Client: The target is a WXG100 family type VII secretion target, with this sequence: MDRGADLTRLRDLSKLFGRKANDLQALIKALESATSESSSYWKGPKADRFRDDWREVKPTFDKWVDTLNDASKSANTSADNIERAT

The starting minibinder is: QLFISKKEMLRPMKKPLNMIGAVDGTDSPYYKEFREVVRKFKNMPDDDDEDDEDDEDEDEDEDVEIDDEEANAALDNIIKALSAIVVKLRASQ

Consultant: None of these binders has been made or tested, so every structure and binding effect is a prediction.

Client: Is the binder variant A22→I + L82→N stronger or weaker than the starting design, our reference?

Consultant: Far weaker, by prediction. Binder L82, in helix 4, rests against target L27, L31 and F61, while binder A22, in helix 1, only grazes target W42 and F50. The variant has no reliable pose. Burying a polar asparagine among hydrophobic residues is a plausible cost, but the mutations cannot be separated.

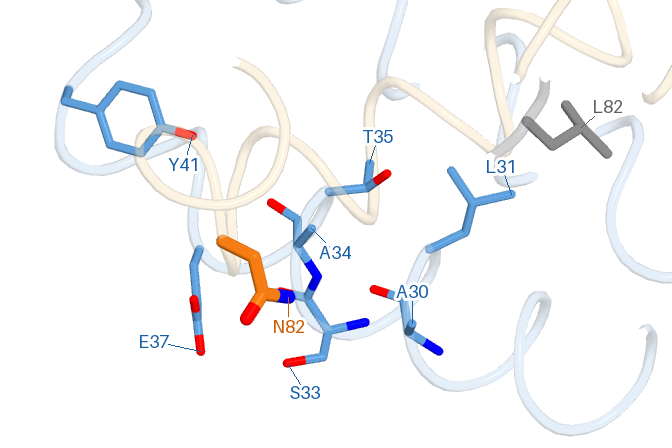
L82→N, laid onto the reference pose near target A30, L31 and A34, with the old side chain gray, the new one orange and target residues blue. Here and below, any dashes link polar atoms that lie close in one sampled model; the text follows the consensus of the predictions, so the two can differ.

Client: What does A22→R + L89→V do to affinity?

Consultant: It sharply reduces predicted affinity, leaving no dependable pose. Binder L89, in helix 4, contacts target A34, W42 and F50 and has a backbone hydrogen bond to target Y41. Valine may be too short for that space, or arginine may sit poorly beside the aromatic rings.

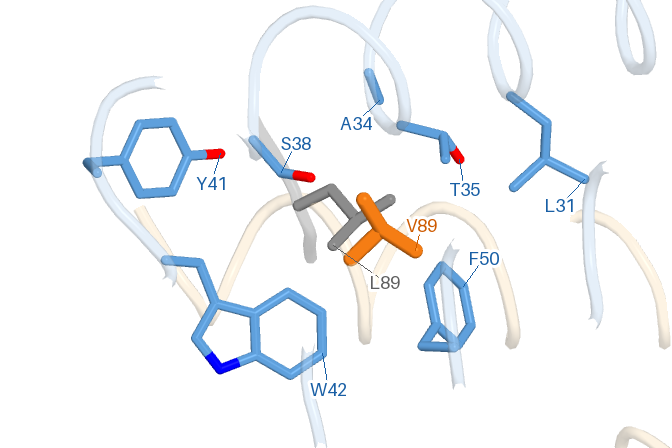
L89→V among target A34, Y41, W42 and F50.

Client: Give me a call on M19→Y + A22→D: keep, cut, or indifferent?

Consultant: Cut; predicted binding is far worse. Binder M19, in helix 1, lies against target F50, D53 and W54. With no trustworthy pose, I can only infer that rigid tyrosine fits less well than flexible methionine, or that aspartate is unwelcome near the target's hydrophobic rings and acidic D53.

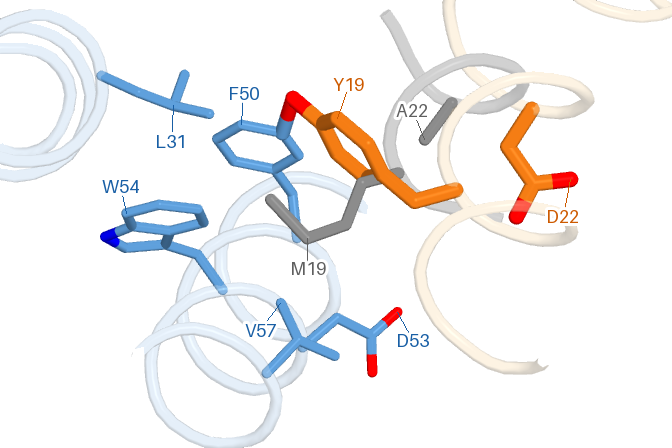
M19→Y + A22→D, with target F50, D53 and W54.

Client: Which better describes D48→G + S92→L: stronger than the reference, or weaker?

Consultant: Far stronger in the prediction, so it becomes the reference. In binder helix 4, S92 touches target Y41, whereas leucine reaches both Y41 and W42, offering those rings more nonpolar surface. Binder loop position 48 has no lasting contact either way. Elsewhere, binder L2, K15 and A22 gain contacts with target F17, D53 and F50 respectively, and binder M13 leaves target W64. Leucine is the likelier contributor, though no variant isolates it.

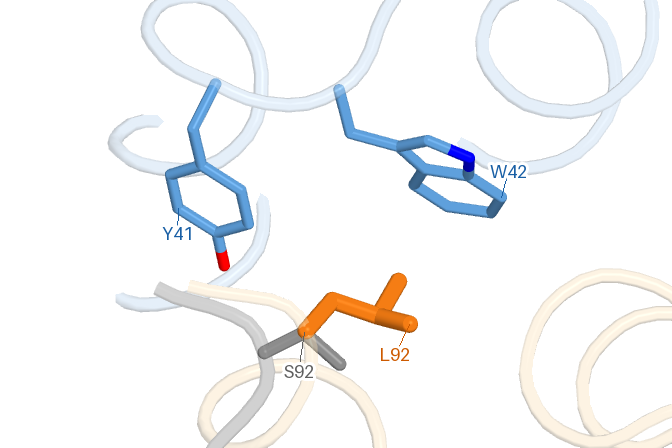
S92→L beside target Y41 and W42.

Client: How does A22→N affect affinity?

Consultant: It raises predicted affinity, and this variant is the new reference. Alanine leans on target F50, while asparagine meets target K46 instead. A neutral polar side chain may suit this boundary between aromatic and charged residues. The earlier substitutions here came with partners, so their own effects remain unknown.

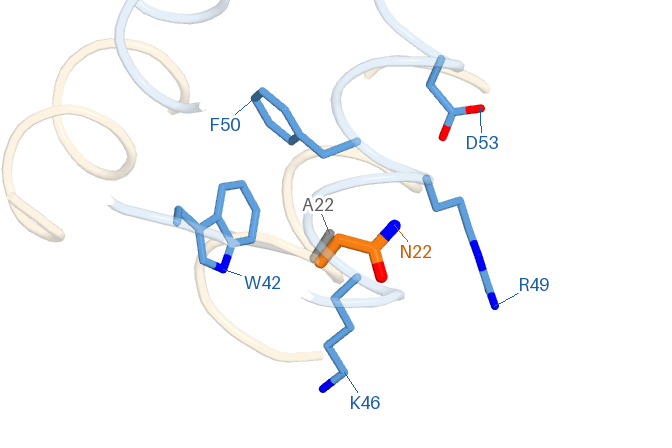
A22→N near target K46, R49 and F50.

Client: Keep or cut Q93→T?

Consultant: Cut; computed binding worsens greatly. Both side chains at the binder's terminus touch target Y41, so the local contact doesn't explain it. Farther away, binder V23, L75 and I78 lose target W42, W64 and F61 respectively, while binder F3 gains target L10, A71 and S74. That suggests a less favorable seating overall.

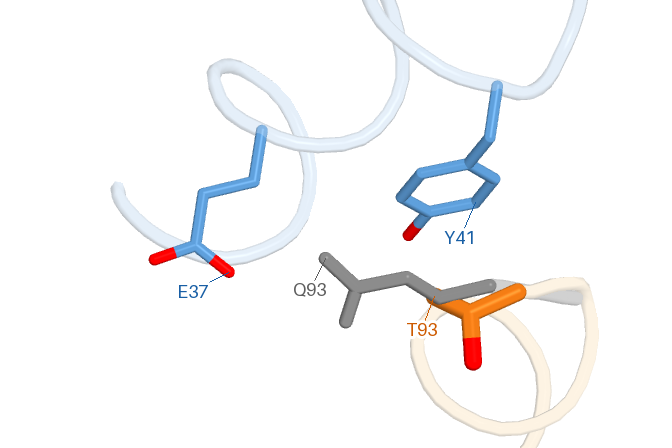
Q93→T with target E37 and Y41.

Client: Is N18→S + V86→I a stronger binder or a weaker one?

Consultant: Neither; it is predicted to bind about equally, so the reference stands. Binder N18 only brushes target D53, and serine hydrogen-bonds to it. At binder position 86, isoleucine contacts target A30 and L31 just as valine does. Binder L82 loses target L27 and binder L89 loses target T35, perhaps offsetting the new bond.

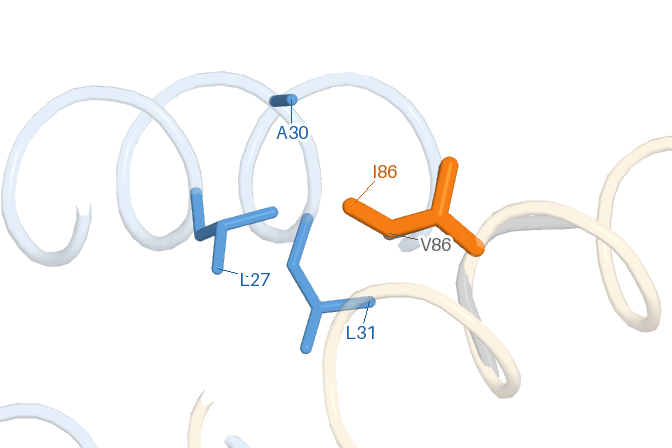
V86→I beside target L27, A30 and L31.

Client: What happens to affinity with E8→A?

Consultant: Predicted affinity falls steeply. Either residue in binder helix 1 only skims target W64. Binder I4 gains target F17, and binder L89 loses target S38, but these contacts don't account for so large a drop.

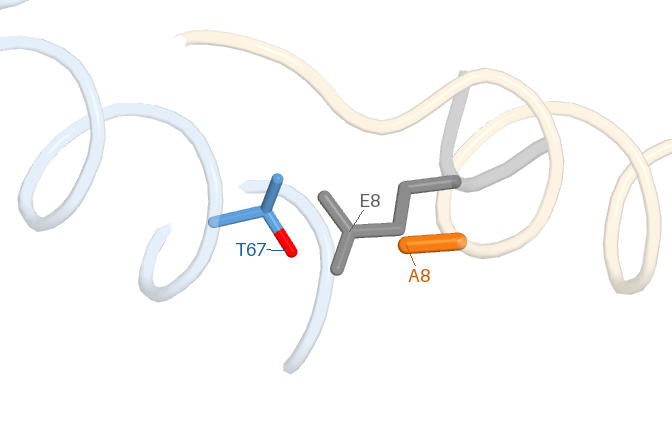
E8→A near target T67, with the old binder laid onto the new pose.

Client: Your call on P12→A + I79→L?

Consultant: Keep; modelled binding improves, making this the reference. Binder P12 touches target T60, F61 and W64, and alanine retains only W64. Binder I79 touches target L27, and leucine adds D23 and L24. Binder E8 also gains a salt bridge to target K63 and a hydrogen bond to W64, while binder L2 reaches target T67. Removing proline may let helix 1 settle, or leucine may fit better; neither can take sole credit.

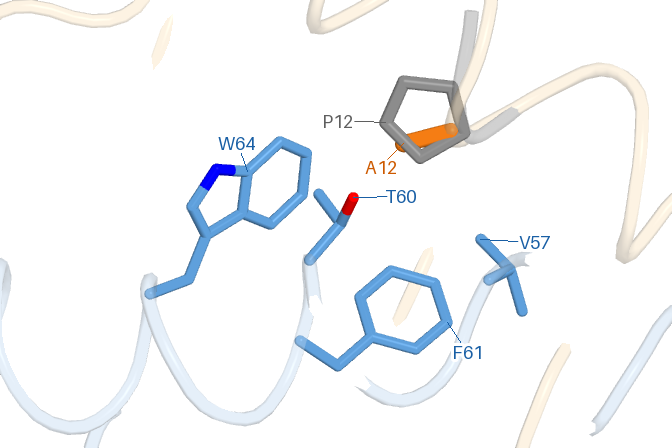
P12→A facing target T60, F61 and W64.

Client: Does D61→V + V86→I come out stronger or weaker?

Consultant: Neither; expected binding is about level, and the reference stays. Binder position 61, in helix 3, makes no sustained contact before or after. Isoleucine 86 keeps valine's partners, target A30 and L31. Binder L2 picks up target L68, while binder L89 lets go of target T35.

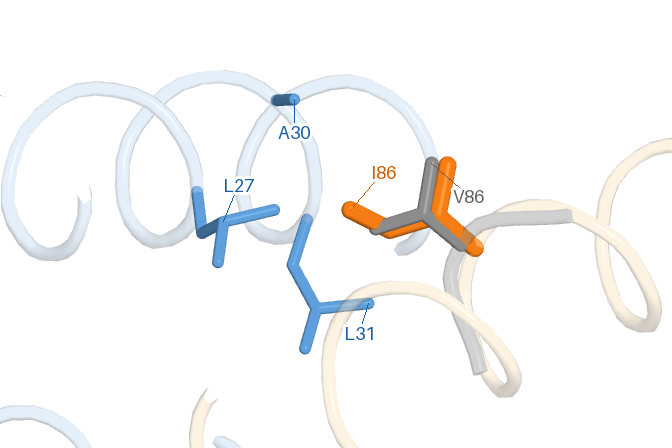
V86→I with target L27, A30 and L31.

Client: What does I4→V + M19→K do to affinity?

Consultant: It greatly reduces predicted affinity, and no convincing pose emerges. Binder I4, in a loop, touches target W64, and valine would offer less surface. Lysine at binder position 19 might pair with target D53, but would also bring charge against F50 and W54, where methionine lies. Either mutation could be responsible.

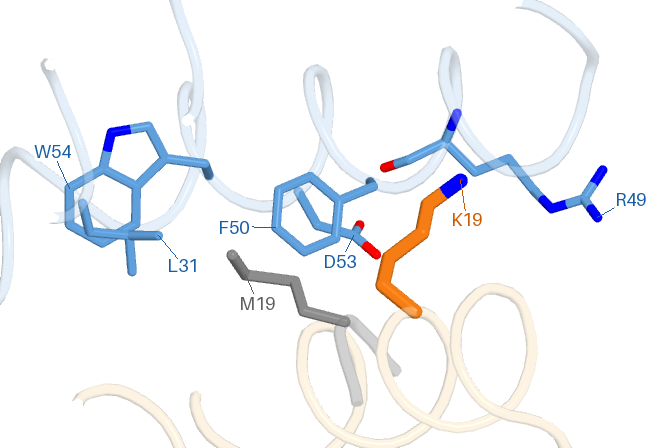
M19→K, laid onto the reference pose near target F50, D53 and W54.

Client: Q1→N + V37→I: keep, cut, or indifferent?

Consultant: Indifferent; computed binding is flat, and neither is carried forward. Binder position 1 is at the chain's start and 37 is in helix 2. Neither engages the target steadily in either form, which fits these conservative swaps making little difference.

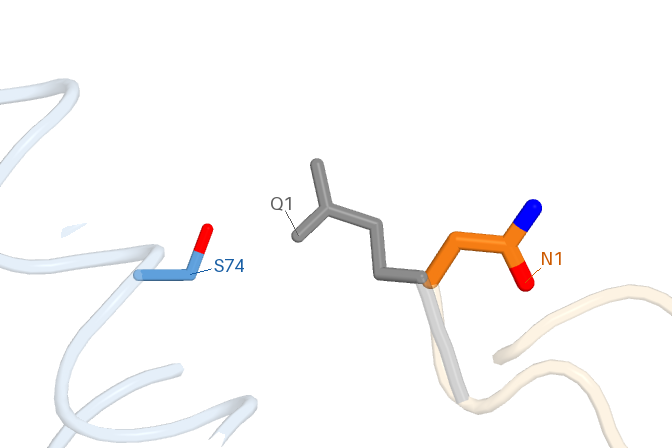
Q1→N with target S74.

Client: Which describes V23→F + I85→W, stronger or weaker?

Consultant: Much weaker, as modelled. Binder position 23 still meets target W42 and F50, and binder position 85 still meets target L31 and F50. However, binder E8 loses its hydrogen bond and packing with target W64, and binder L2 leaves target T67, despite new contacts from binder I4, K15 and M19. The larger rings may crowd target F50 and shift the binder.

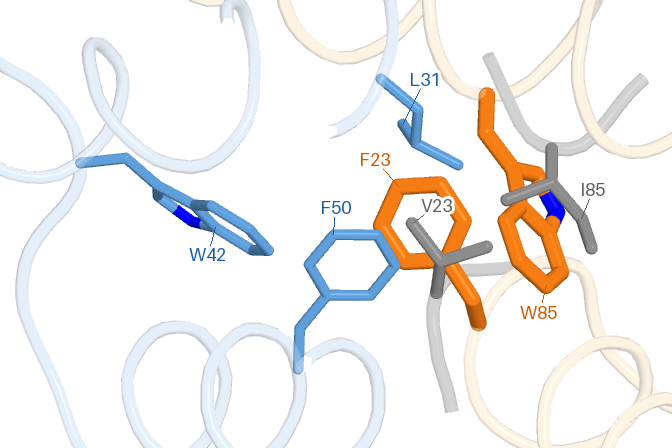
V23→F + I85→W near target L31, W42 and F50, with the old binder laid onto the new pose.

Client: How does affinity respond to I78→H + Q93→E?

Consultant: It is predicted to drop heavily, with no reliable pose. Binder I78, in helix 4, sits against target F61 and W64, where the more polar histidine may fit poorly. Glutamate also adds charge where binder Q93 meets target Y41. Since threonine alone at 93 is costly, I can't assign this to histidine.

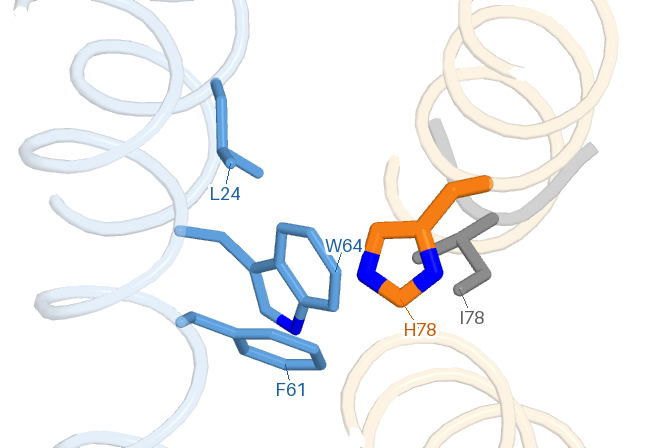
I78→H among target L24, F61 and W64.

Client: Give me a call on V86→I alone.

Consultant: Indifferent; predicted binding is about the same, so valine stays. Both residues contact target A30 and L31, and the extra carbon finds no new partner. Binder L79 loses target D23 and binder L89 loses target T35, without evident net cost.

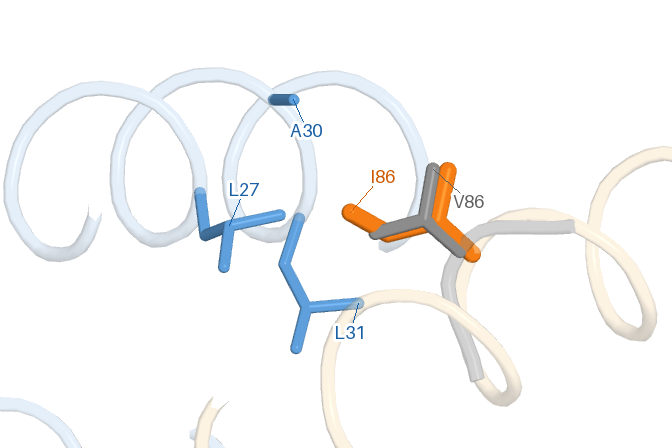
V86→I next to target L27, A30 and L31.

Client: Is P16→L stronger or weaker than the reference?

Consultant: Neither; modelled binding is equivalent, and proline remains. Both residues in binder helix 1 rest on target F61, while binder L2 trades target T67 for L68. Replacing a helical proline is evidently no automatic gain.

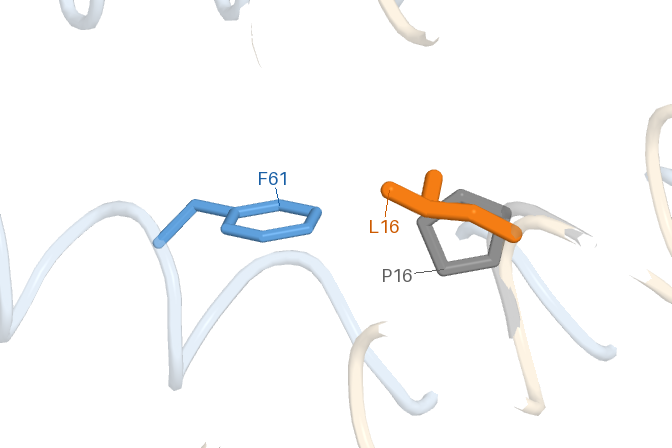
P16→L beside target F61.

Client: What does M19→I + Q93→G do to affinity?

Consultant: It lowers predicted affinity by a wide margin. Isoleucine keeps target F50 but loses methionine's reach to D53 and W54, and glycine hardly meets target Y41, glutamine's partner. Binder E8 also parts from target W64, and binder N72 from target K20. Both mutations shorten a contacting side chain, so both may contribute.

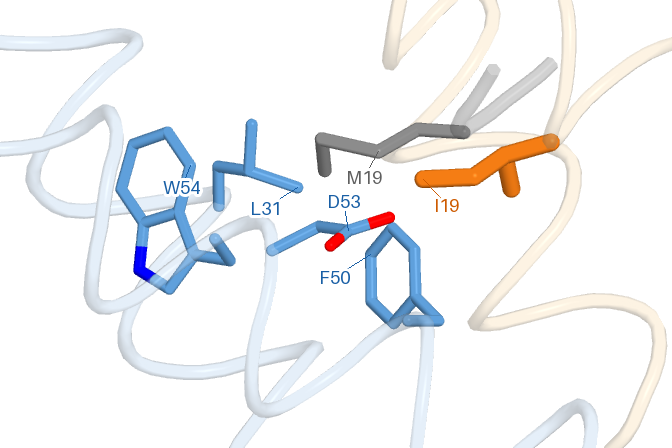
M19→I with target F50, D53 and W54.

Client: Keep, cut, or indifferent on A12→R?

Consultant: Cut; expected binding is far worse. Binder A12 sits against target W64, and the variant has no dependable pose. Compact proline and alanine are both accommodated here, so arginine is probably too large, and its charge may be repelled by target K63.

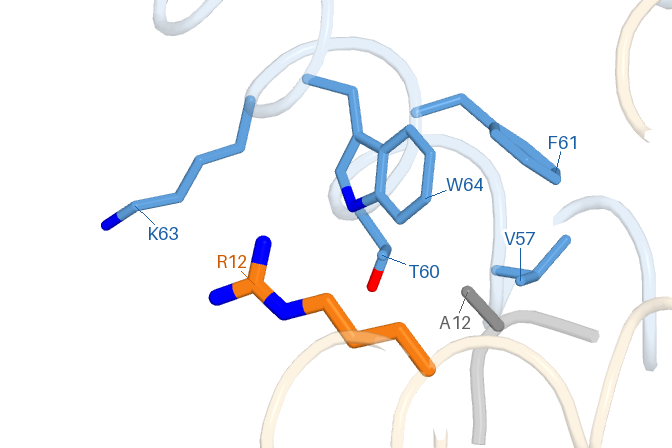
A12→R near target T60, F61, K63 and W64.

Client: Does V23→A make a stronger binder or a weaker one?

Consultant: A far weaker one, by prediction. Binder V23 spans target W42 and F50, whereas alanine reaches only F50, probably leaving a gap. Phenylalanine here also fares poorly, though alongside another mutation, so an intermediate size seems to suit.

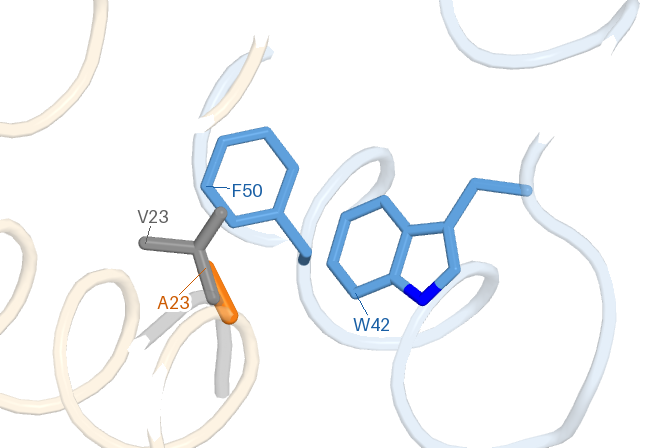
V23→A beside target W42 and F50.

Client: Which design is best overall?

Consultant: The one carrying P12→A + A22→N + D48→G + I79→L + S92→L. It is predicted to bind far better than the start, with a confidently modelled interface. Its sequence is: QLFISKKEMLRAMKKPLNMIGNVDGTDSPYYKEFREVVRKFKNMPDDGDEDDEDDEDEDEDEDVEIDDEEANAALDNILKALSAIVVKLRALQ

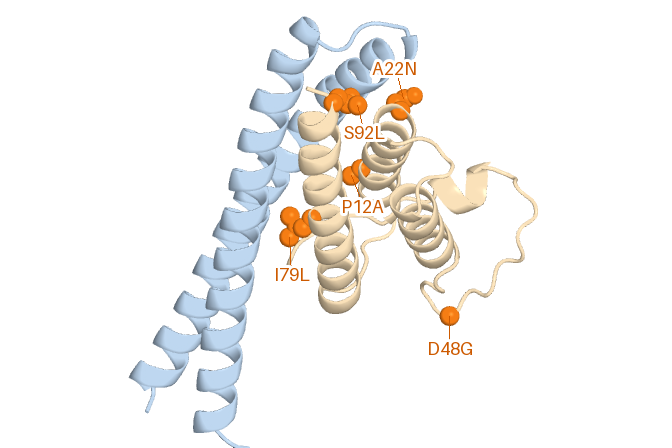
The whole final complex, with the target pale blue, the binder pale orange and side chains that differ from the start as orange spheres.

Client: What does this target want from a binder?

Consultant: The predictions favor two helices covering its aromatic and leucine-rich surface with well-sized hydrophobic side chains. On binder helix 4, L75, I78, L79, L82, I85 and V86 cover a strip including target L27, L31, F61 and W64, while binder leucines 89 and 92 meet target Y41 and W42. On binder helix 1, they favor a compact residue at 12, methionine at 19, neutral polar asparagine at 22 and valine at 23.

Around that core, the favored design pairs binder E8 with target K63, binder K15 with target D53 and E56, and binder D76 with target K20. Binder E8 and Q93 are worth retaining, since a lone mutation at either is predicted to be costly.

The predictions argue against arginine at binder position 12 and alanine at 23. Less certainly, because those mutations come in pairs, they disfavor polar residues at 78 and 82, large rings at 23 and 85, shortening L89 and replacing M19. They favor reaching further across the hydrophobic surface without crowding what already fits.